User: My target is mannose-1-phosphate guanylyltransferase/mannose-6-phosphate isomerase: MQGFVDNIEALTEQNEDFRRVLYTGHNLQLVLMTLQPGDEIGEEVHDDRDQFFRIEVGSGEIWIDGKANQVKADDGIIVPQGASHNVVNTGKEPLRLYTIYGPPEHIDGTVHATAADAETGHEHFDGKTTE

My starting binder is a nanobody: QLQLVESGGGLVQPGGSLRLSCEASGFSVSTSYHGWYRQAPGKQRELVAFIFIAGSTYYADSVKGRFTISRDNAKNTVYLQMNSLRPEDTAIYYCATRLPLDDDSGELPEYWGKGTPVTVSS

Here is the predicted structure of the unmutated complex.
């Protein structure tokens, strides 16, 4: 197996897709996200996973169990399983981040070019890893 | 001038329903973030429901499945549909909005209505 070794900051800064799955292991899934101003990931609860976020560009909010938290570049975030959450771009520039699901949430190789595509293209991890 | 006017409060029996309205003027509800908050006597104000610009919603655990926040862009109004009301829902309900400003901080100023009282009592 080769794993994943790359400059995640650079990949996150270059990403134009709302969601792009980069690597899917059995217990961790690395995903790039870019939210345009006013976009959101969407209010949700993950009953069976924790989720880590790292903000690389821009600013916005993460709501965790109804509490808004301001976030900006270089911030790290952990949402524990069972917590309600939503990431929202409240700024004027793209919010560029990467996230790690533990365990995976999305089908390996999923790309949603826009927030609208993500809303209509619902999918869930099917057990198939990158390797 | 930015203005929020709540209406639809009143006295209702347990198990009943009310629909609160928050009419906005001076800005569009479609491009703003909206919340309903409530404050019972002697208690801190709490968030009840919130609607984001992109349309997703948040609900406090105490109201999930009973309350629904929505907006009507044509009427420039945000609603809170309250079903299966309980005595513990008795409070003054406030509409609040957070407007995106022309800055890059990600922070949003808040604007509040005057509140509409709701009493749930047999």
């Amino acid at each position: 197996m080769q794993g994943f070794v790359d400059n995640i900051e650079a990949l996150t800064e270059q990403n134009e897709d709302f969601r792009r799955v980069l690597y899917t292991g059995h217990n961790l899934q690395l995903v790039l996200m870019t939210l345009q101003p006013g976009d959101e990931i969407g209010e949700e609860v993950h009953d069976d996973r924790d989720q880590f976020f790292r903000i690389e560009v821009g600013s916005g909010e993460i709501w965790i169990d109804g509490k808004a938290n301001q976030v900006k570049a270089d911030d790290g975030i952990i949402v524990p399983q069972g917590a309600s959450h939503n990431v929202v771009n409240t700024g004027k520039e793209p919010l560029r981040l990467y996230t790690i699901y533990g365990p995976p949430e999305h089908i390996d190789g999923t790309v949603h070019a826009t927030a609208a595509d993500a809303e209509t293209g619902h999918e869930h991890f099917d057990g198939k890893t990158t390797e | 001038q930015l203005q929020l006017v709540e209406s639809g409060g009143g006295l209702v029996q347990p198990g009943g329903s009310l629909r609160l309205s928050c009419e906005a003027s001076g800005f569009s509800v479609s491009t703003s973030y909206h919340g309903w908050y409530r404050q019972a006597p002697g208690k801190q104000r709490e968030l009840v429901a919130f609607i984001f610009i992109a349309g997703s919603t948040y609900y406090a655990d105490s109201v999930k499945g009973r309350f629904t926040i929505s907006r009507d862009n044509a009427k420039n109004t945000v609603y809170l549909q309250m079903n299966s009301l309980r005595p513990e829902d008795t409070a003054i309900y406030y509409c609040a909005t957070r407007l995106p400003l022309d800055d890059d901080s990600g922070e949003l100023p808040e604007y509040w209505g005057k509140g509409t009282p709701v009493t749930v009592s047999s």

How does it sit?

Advisor: All structures and binding outcomes here are computed rather than measured. Numbering runs sequentially along each chain, without an antibody scheme.

The binder's Leu47, Phe50 and Phe52 gather around target Trp63, while binder Tyr33 covers target Val88 and Thr90. CDR2 hydrogen-bonds to target Glu40 and Asn86. In CDR3, Arg98 and Asp102 form salt bridges with target Glu61 and Lys92, respectively.

User: The first round edits binder leucine 101 to arginine and glutamate 107 to lysine. Leu101 has no stable contact; Glu107 grazes target Gln70. Does this strengthen predicted binding?

Advisor: No, predicted binding gets much weaker. No reliable pose emerges, so contacts cannot explain it, though the added positive charge may disturb CDR3. The starting design remains the parent sequence, the best so far, on which edits are made.

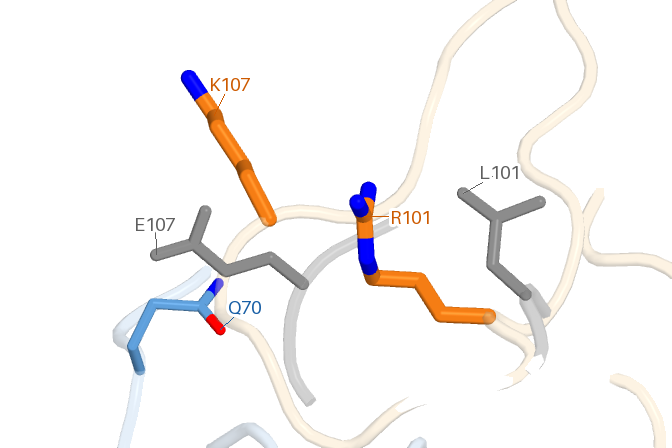
Leucine 101 to arginine and glutamate 107 to lysine near target Gln70, with old side chains gray, new ones orange and target residues blue. These views use one predicted model apiece and draw its polar contacts as dashes; the text goes by what most predictions agree on, which may be fewer bonds.

User: Which direction does predicted binding move with tyrosine 58 to asparagine and aspartate 104 to glutamate? Tyr58 lies against target Glu43, Asp65 and Gly66; Asp104's backbone hydrogen-bonds to target Ser59.

Advisor: Sharply downward in the prediction, with no trustworthy pose. Asparagine probably cannot cover the surface the aromatic ring does, though either edit could be responsible.

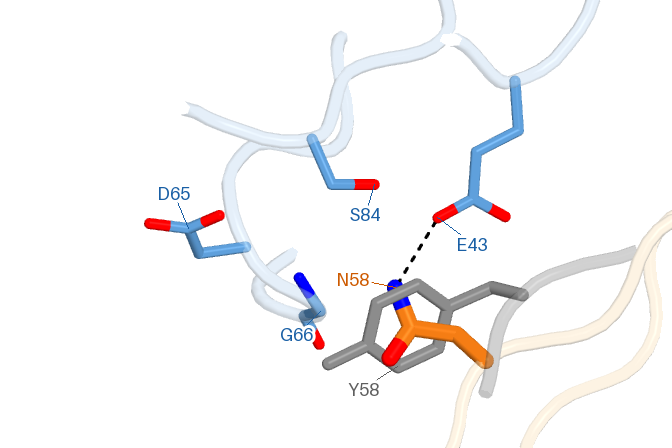
Tyrosine 58 to asparagine, with target Glu43, Asp65, Gly66 and Ser84.

User: Classify the predicted effect on binding of serine 28 to threonine and isoleucine 53 to methionine. Ser28 has no lasting contact; Ile53 brushes target Gly38.

Advisor: Predicted binding is increased, so both edits enter the parent sequence. Thr28 still lacks a partner, Met53 only brushes target Gly38, and binder Phe52 leaves target Glu40. These contacts do not explain the gain.

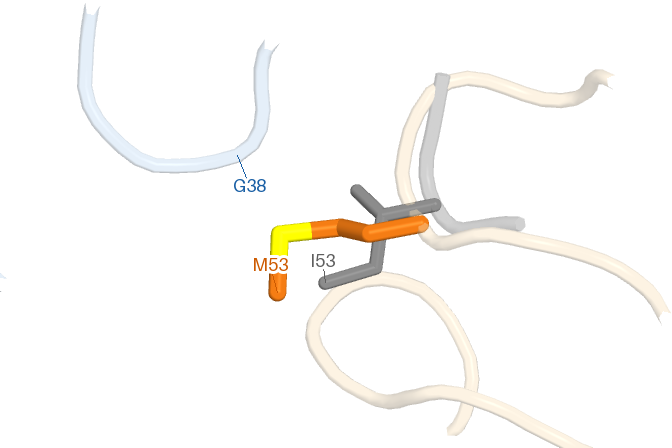
Isoleucine 53 to methionine, beside target Gly38.

User: Could you tell me how predicted binding shifts, if at all, with proline 100 to phenylalanine and glycine 106 to serine? Pro100 skims target Thr90; Gly106's backbone hydrogen-bonds to target Ser59 and Thr90.

Advisor: It is predicted to shift far downward, leaving the pose uncertain. Proline's rigidity or glycine's flexibility may be needed to shape CDR3.

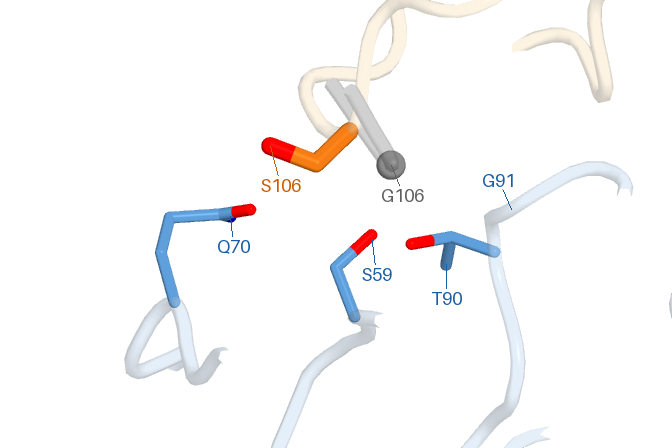
Glycine 106 to serine, with target Ser59, Gln70, Thr90 and Gly91.

User: I'm considering ordering leucine 99 to isoleucine with aspartate 102 to tryptophan. Leu99 has no regular partner; Asp102 now only grazes target Lys92. Is predicted binding better or worse?

Advisor: Neither, it is predicted to be about the same, so the parent sequence stays. Trp102 rests on target Pro37, Gly38 and Thr90, but binder Gly55 and Ser56 lose backbone hydrogen bonds to target Glu40. Gains and losses may cancel.

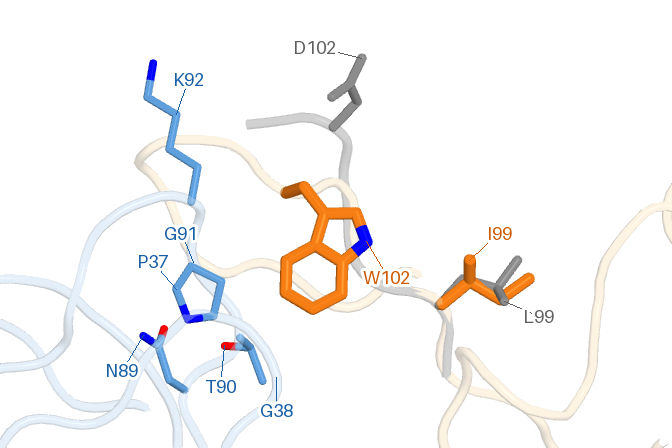
Aspartate 102 to tryptophan and leucine 99 to isoleucine, with target Pro37, Gly38 and Thr90, the old binder overlaid on the new pose.

User: Does aspartate 102 to tryptophan strengthen predicted binding when paired with proline 109 to lysine? Asp102 grazes target Lys92; Pro109 makes no consistent contact.

Advisor: Yes, it strengthens predicted binding, and both edits join the parent sequence. Trp102 covers target Pro37, Thr90 and Gly91, and CDR2 keeps its hydrogen bonds. The broad ring plausibly suits these small loop residues, though Lys109 could help without a stable contact.

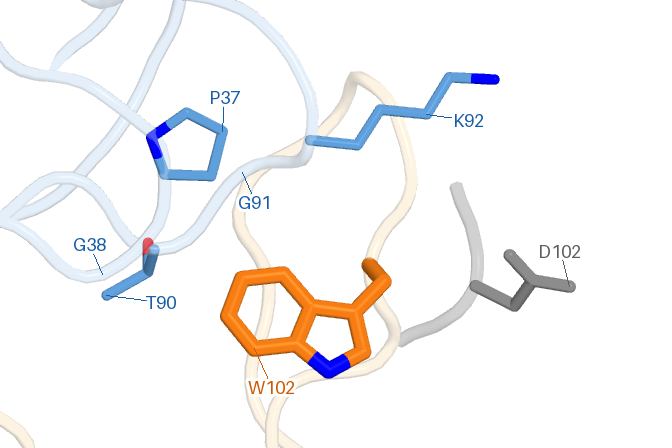
Aspartate 102 to tryptophan, with target Pro37, Thr90, Gly91 and Lys92.

User: Which way does predicted binding move with alanine 54 to threonine and tryptophan 102 to aspartate? Ala54 sits against target Glu40, and Trp102 against target Pro37, Thr90 and Gly91.

Advisor: Steeply downward, as modelled. Thr54 hydrogen-bonds to target Glu40 and Asp102 forms a salt bridge with target Lys92, but binder Gly55 and Ser56 lose their backbone bonds to Glu40. A branched side chain may displace CDR2, compounding the loss of the ring.

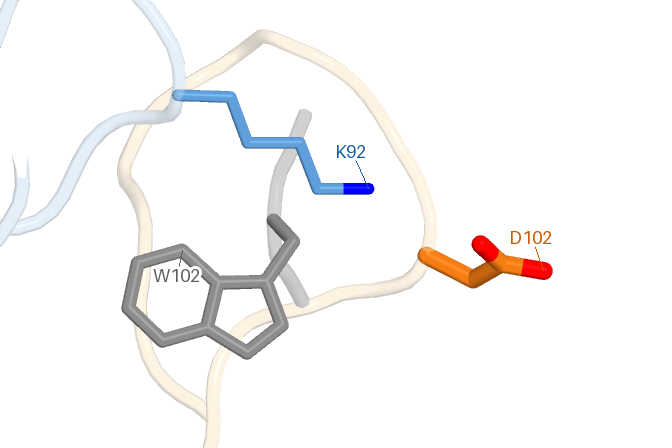
Tryptophan 102 to aspartate near target Lys92, the old binder overlaid on the new pose.

User: Classify predicted binding with alanine 54 to asparagine and glycine 106 to serine. Ala54 meets target Glu40; Gly106's backbone bonds to target Ser59 and Thr90.

Advisor: Greatly decreased, by prediction. Asn54 still meets target Glu40 and Ser106 hydrogen-bonds to target Ser59 and Thr90, yet binder Gly55 and Ser56 again lose their backbone bonds. Either position may have little room for a larger residue.

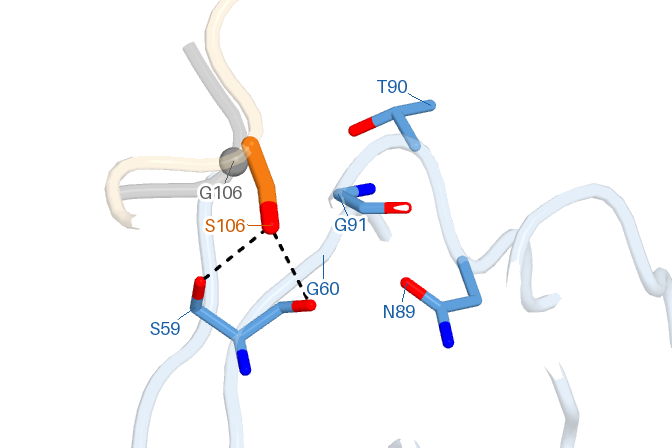
Glycine 106 to serine, with target Ser59 and Thr90.

User: How does predicted binding shift, if at all, with serine 56 to histidine and aspartate 104 to tryptophan? Ser56 hydrogen-bonds to target Glu40 and Asn86; Asp104's backbone bonds to target Ser59, with its charge near the similarly negative target Glu93.

Advisor: It shifts far downward in the prediction. His56 bonds to target Glu40 and Glu119 but not Asn86, and Trp104 leans on target Lys92 without the Ser59 bond. Disrupted hydrogen bonding probably outweighs any relief from repulsion.

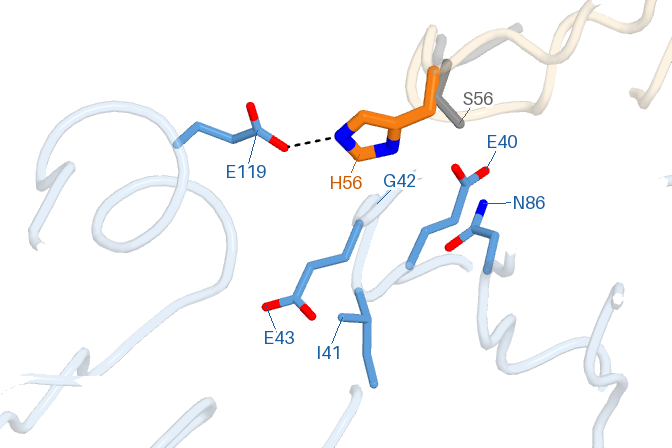
Serine 56 to histidine, with target Glu40, Gly42, Asn86 and Glu119.

User: Before I order glycine 55 to histidine with glutamate 107 to threonine, is it expected to bind better or worse? Gly55's backbone bonds to target Glu40; Glu107 brushes target Gln70.

Advisor: Much worse; expected binding drops. His55 merely grazes target Glu40, while Thr107 still brushes target Gln70. The CDR2 turn may need a backbone shape that glycine adopts easily.

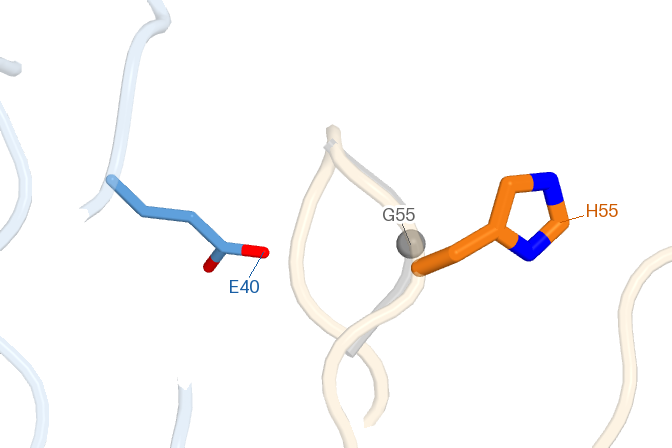
Glycine 55 to histidine, beside target Glu40.

User: Does tryptophan 102 to aspartate with serine 105 to threonine strengthen predicted binding? Trp102 covers target Pro37, Thr90 and Gly91; Ser105's backbone bonds to target Ser59.

Advisor: No, predicted binding stays about the same, and neither edit is kept. Asp102 forms a salt bridge with target Lys92, and Thr105's backbone bonds to target Ser59 and Gln70, perhaps offsetting the missing ring.

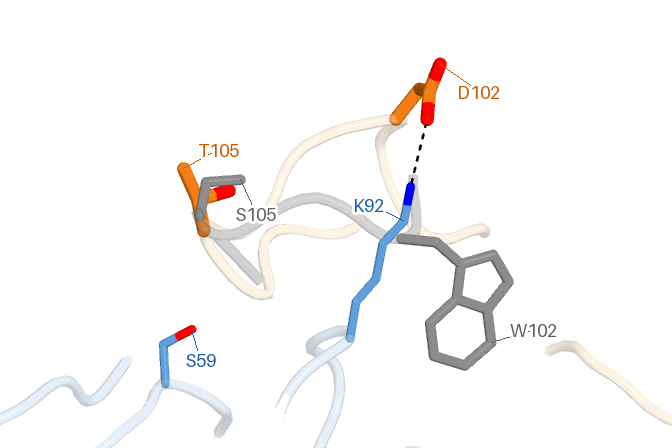
Tryptophan 102 to aspartate and serine 105 to threonine, with target Ser59 and Lys92, the old binder overlaid on the new pose.

User: Which direction does predicted binding take with phenylalanine 52 to tyrosine and aspartate 104 to threonine? Phe52 nestles against target Trp63, Asn86 and Val88; Asp104 bonds to target Ser59, near target Glu93.

Advisor: Far downward, as computed. Tyr52 keeps those partners and hydrogen-bonds to target Glu43; Thr104 keeps its bond and meets target Lys92. However, binder Gly55 and Ser56 lose their backbone bonds to target Glu40, so accommodating the hydroxyl may shift CDR2.

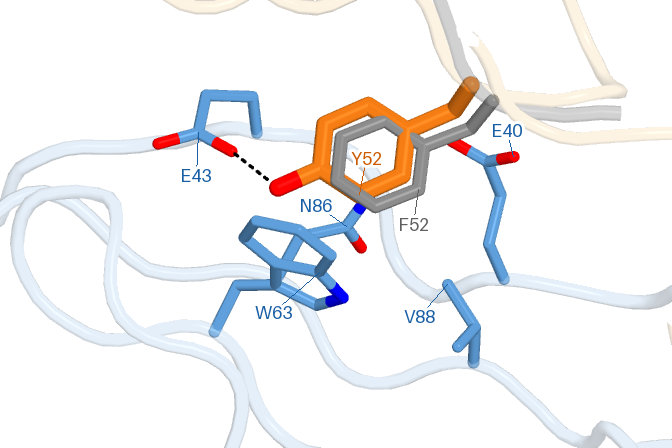
Phenylalanine 52 to tyrosine, with target Glu40, Glu43, Trp63, Asn86 and Val88.

User: Classify predicted binding with arginine 98 to proline and aspartate 103 to isoleucine. Arg98 forms the salt bridge with target Glu61; Asp103 skims target Gly91 and Lys92.

Advisor: Predicted binding is greatly decreased, and no dependable pose appears. Proline cannot form that bridge and may distort CDR3, though Ile103 could also contribute.

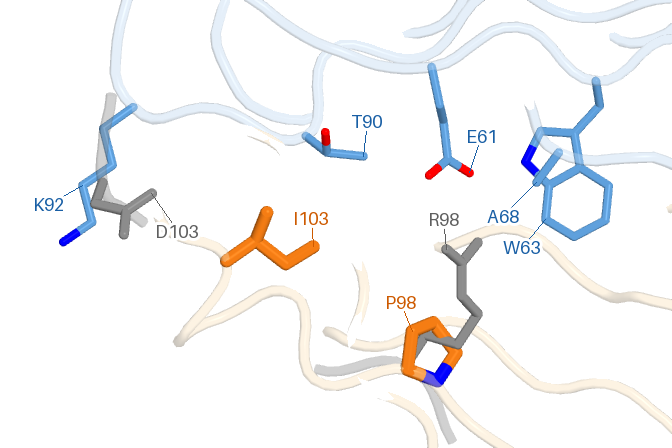
Arginine 98 to proline and aspartate 103 to isoleucine, with target Glu61, Trp63 and Lys92.

User: Can you tell me how predicted binding shifts with aspartate 103 to histidine and glycine 106 to leucine? Asp103 skims target Gly91 and Lys92; Gly106 bonds to target Ser59 and Thr90.

Advisor: It is predicted to shift steeply downward, without a convincing pose. Leucine, like serine, may crowd a spot where the backbone approaches the target, although neither is tested alone.

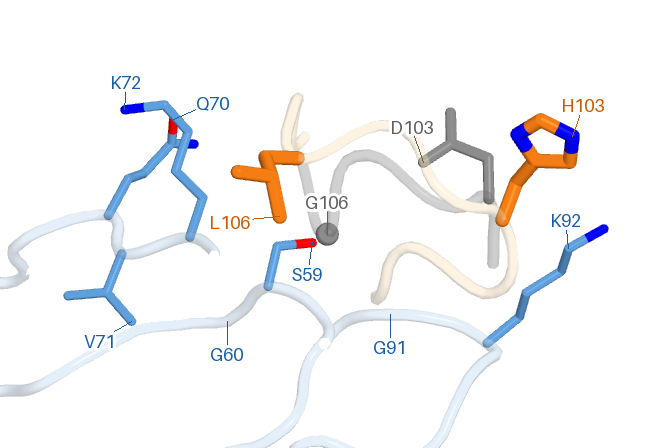
Glycine 106 to leucine and aspartate 103 to histidine, with target Ser59, Gly91 and Lys92, the variant overlaid on the earlier pose.

User: I might order leucine 99 to isoleucine with serine 105 to threonine. Leu99 lacks a stable contact; Ser105's backbone bonds to target Ser59. Is predicted binding better or worse than the parent sequence's?

Advisor: Better; predicted binding improves, and both edits are carried forward. Their own contacts are unchanged, but binder Ser56 gains a hydrogen bond to target Glu43's backbone, and binder Tyr33 and Tyr58 reach target Val88 and Ser84, respectively. Branching near the backbone may steady CDR3 and help indirectly.

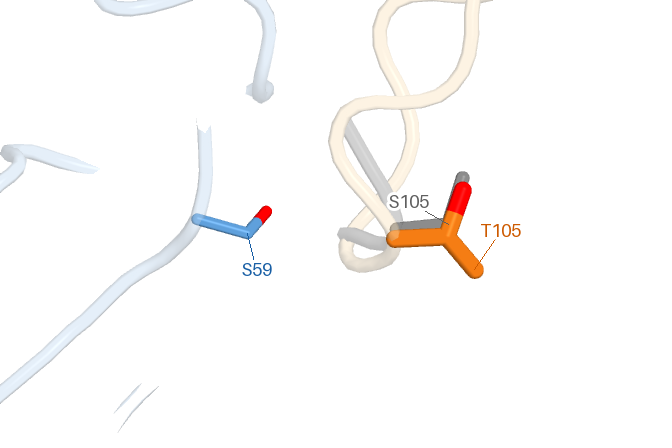
Serine 105 to threonine, beside target Ser59.

User: Does reverting tryptophan 102 to aspartate and threonine 105 to serine strengthen predicted binding? Trp102 covers target Pro37, Thr90 and Gly91; Thr105 bonds to target Ser59.

Advisor: No, predicted binding gets weaker. Ser105 keeps that bond and Asp102 forms a salt bridge with target Lys92, but binder Asp103 loses a backbone hydrogen bond to that lysine. The bridge seems insufficient to replace what tryptophan and threonine provide together.

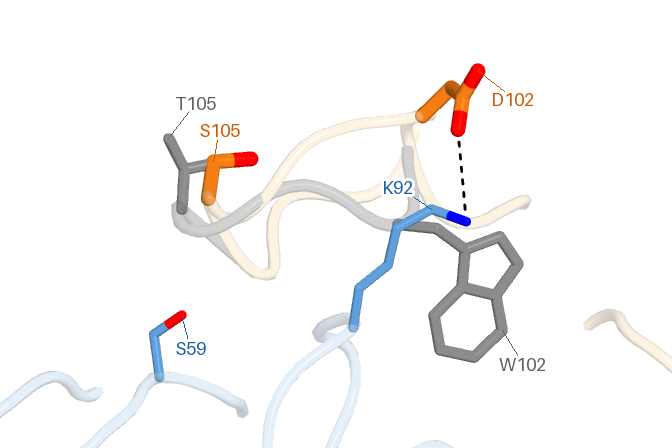
Tryptophan 102 to aspartate and threonine 105 to serine, with target Ser59 and Lys92, the old binder overlaid on the new pose.

User: Where does predicted binding move with proline 100 to serine and aspartate 103 to glutamate? Pro100 now rests on target Thr90; Asp103 pairs backbone to backbone with target Lys92.

Advisor: Sharply downward, by prediction. Ser100 hydrogen-bonds to target Thr90's backbone, but binder Trp102 leaves that threonine, and Glu103 only brushes target Gly91 and Lys92. A looser CDR3 may fit less well.

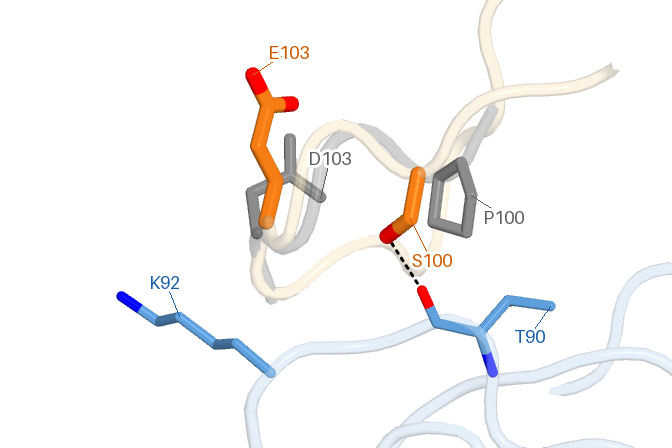
Aspartate 103 to glutamate and proline 100 to serine, with target Thr90 and Lys92.

User: Classify predicted binding with serine 56 to asparagine and arginine 98 to phenylalanine. Ser56 hydrogen-bonds to target Glu40, Glu43 and Asn86; Arg98 pairs with target Glu61 and lies against target Trp63.

Advisor: Greatly decreased, as modelled. Asn56 just grazes target Glu40, Gly42 and Asn86, and Phe98 finds no lasting partner. Losing polar anchors in both loops is the likely cause.

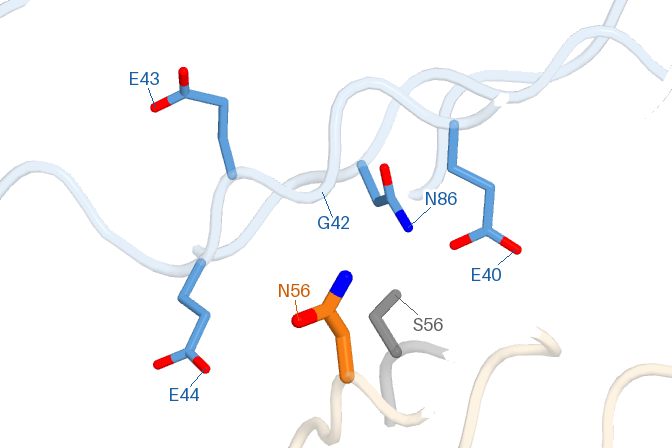
Serine 56 to asparagine, with target Glu40, Gly42, Glu43 and Asn86.

User: Which design comes out best overall?

Advisor: The parent sequence carrying Thr28, Met53, Ile99, Trp102, Thr105 and Lys109 has a confidently modelled interface and is predicted to bind far better than the start: QLQLVESGGGLVQPGGSLRLSCEASGFTVSTSYHGWYRQAPGKQRELVAFIFMAGSTYYADSVKGRFTISRDNAKNTVYLQMNSLRPEDTAIYYCATRIPLWDDTGELKEYWGKGTPVTVSS

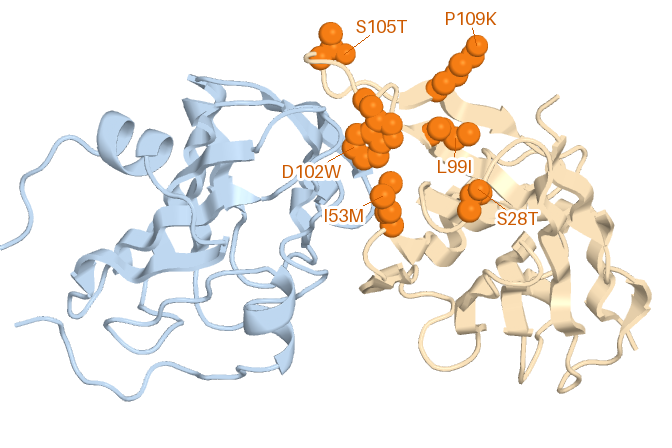
The final complex, with the target pale blue, the binder pale orange and side chains that differ from the start as orange spheres.

User: What does this target want from a binder?

Advisor: Every round pairs its edits, so preferences at single positions are inferences. The predictions favor aromatic binder residues on the target's strands and neighboring loops: Phe50 and Phe52 on target Trp63, Tyr33 on target Val88 and Thr90, and Tyr58 by target Asp65 and Gly66. They favor a small CDR2 turn of Ala54, Gly55 and Ser56 against target Glu40, and a positive Arg98 facing target Glu61.

Elsewhere in CDR3, they favor rigid Pro100, broad Trp102 over target Pro37 and Thr90, and branched Ile99 and Thr105 together. Binder Asp103 through Gly106 present their backbone to target Lys92, Ser59 and Thr90, so loop shape probably matters there.

The predictions argue against enlarging binder positions 54 to 56 or 106, replacing Tyr58, Arg98 or Pro100, or making 101 and 107 positive together. They also caution against a new hydrogen bond, such as binder Tyr52's, that comes with the loss of existing ones.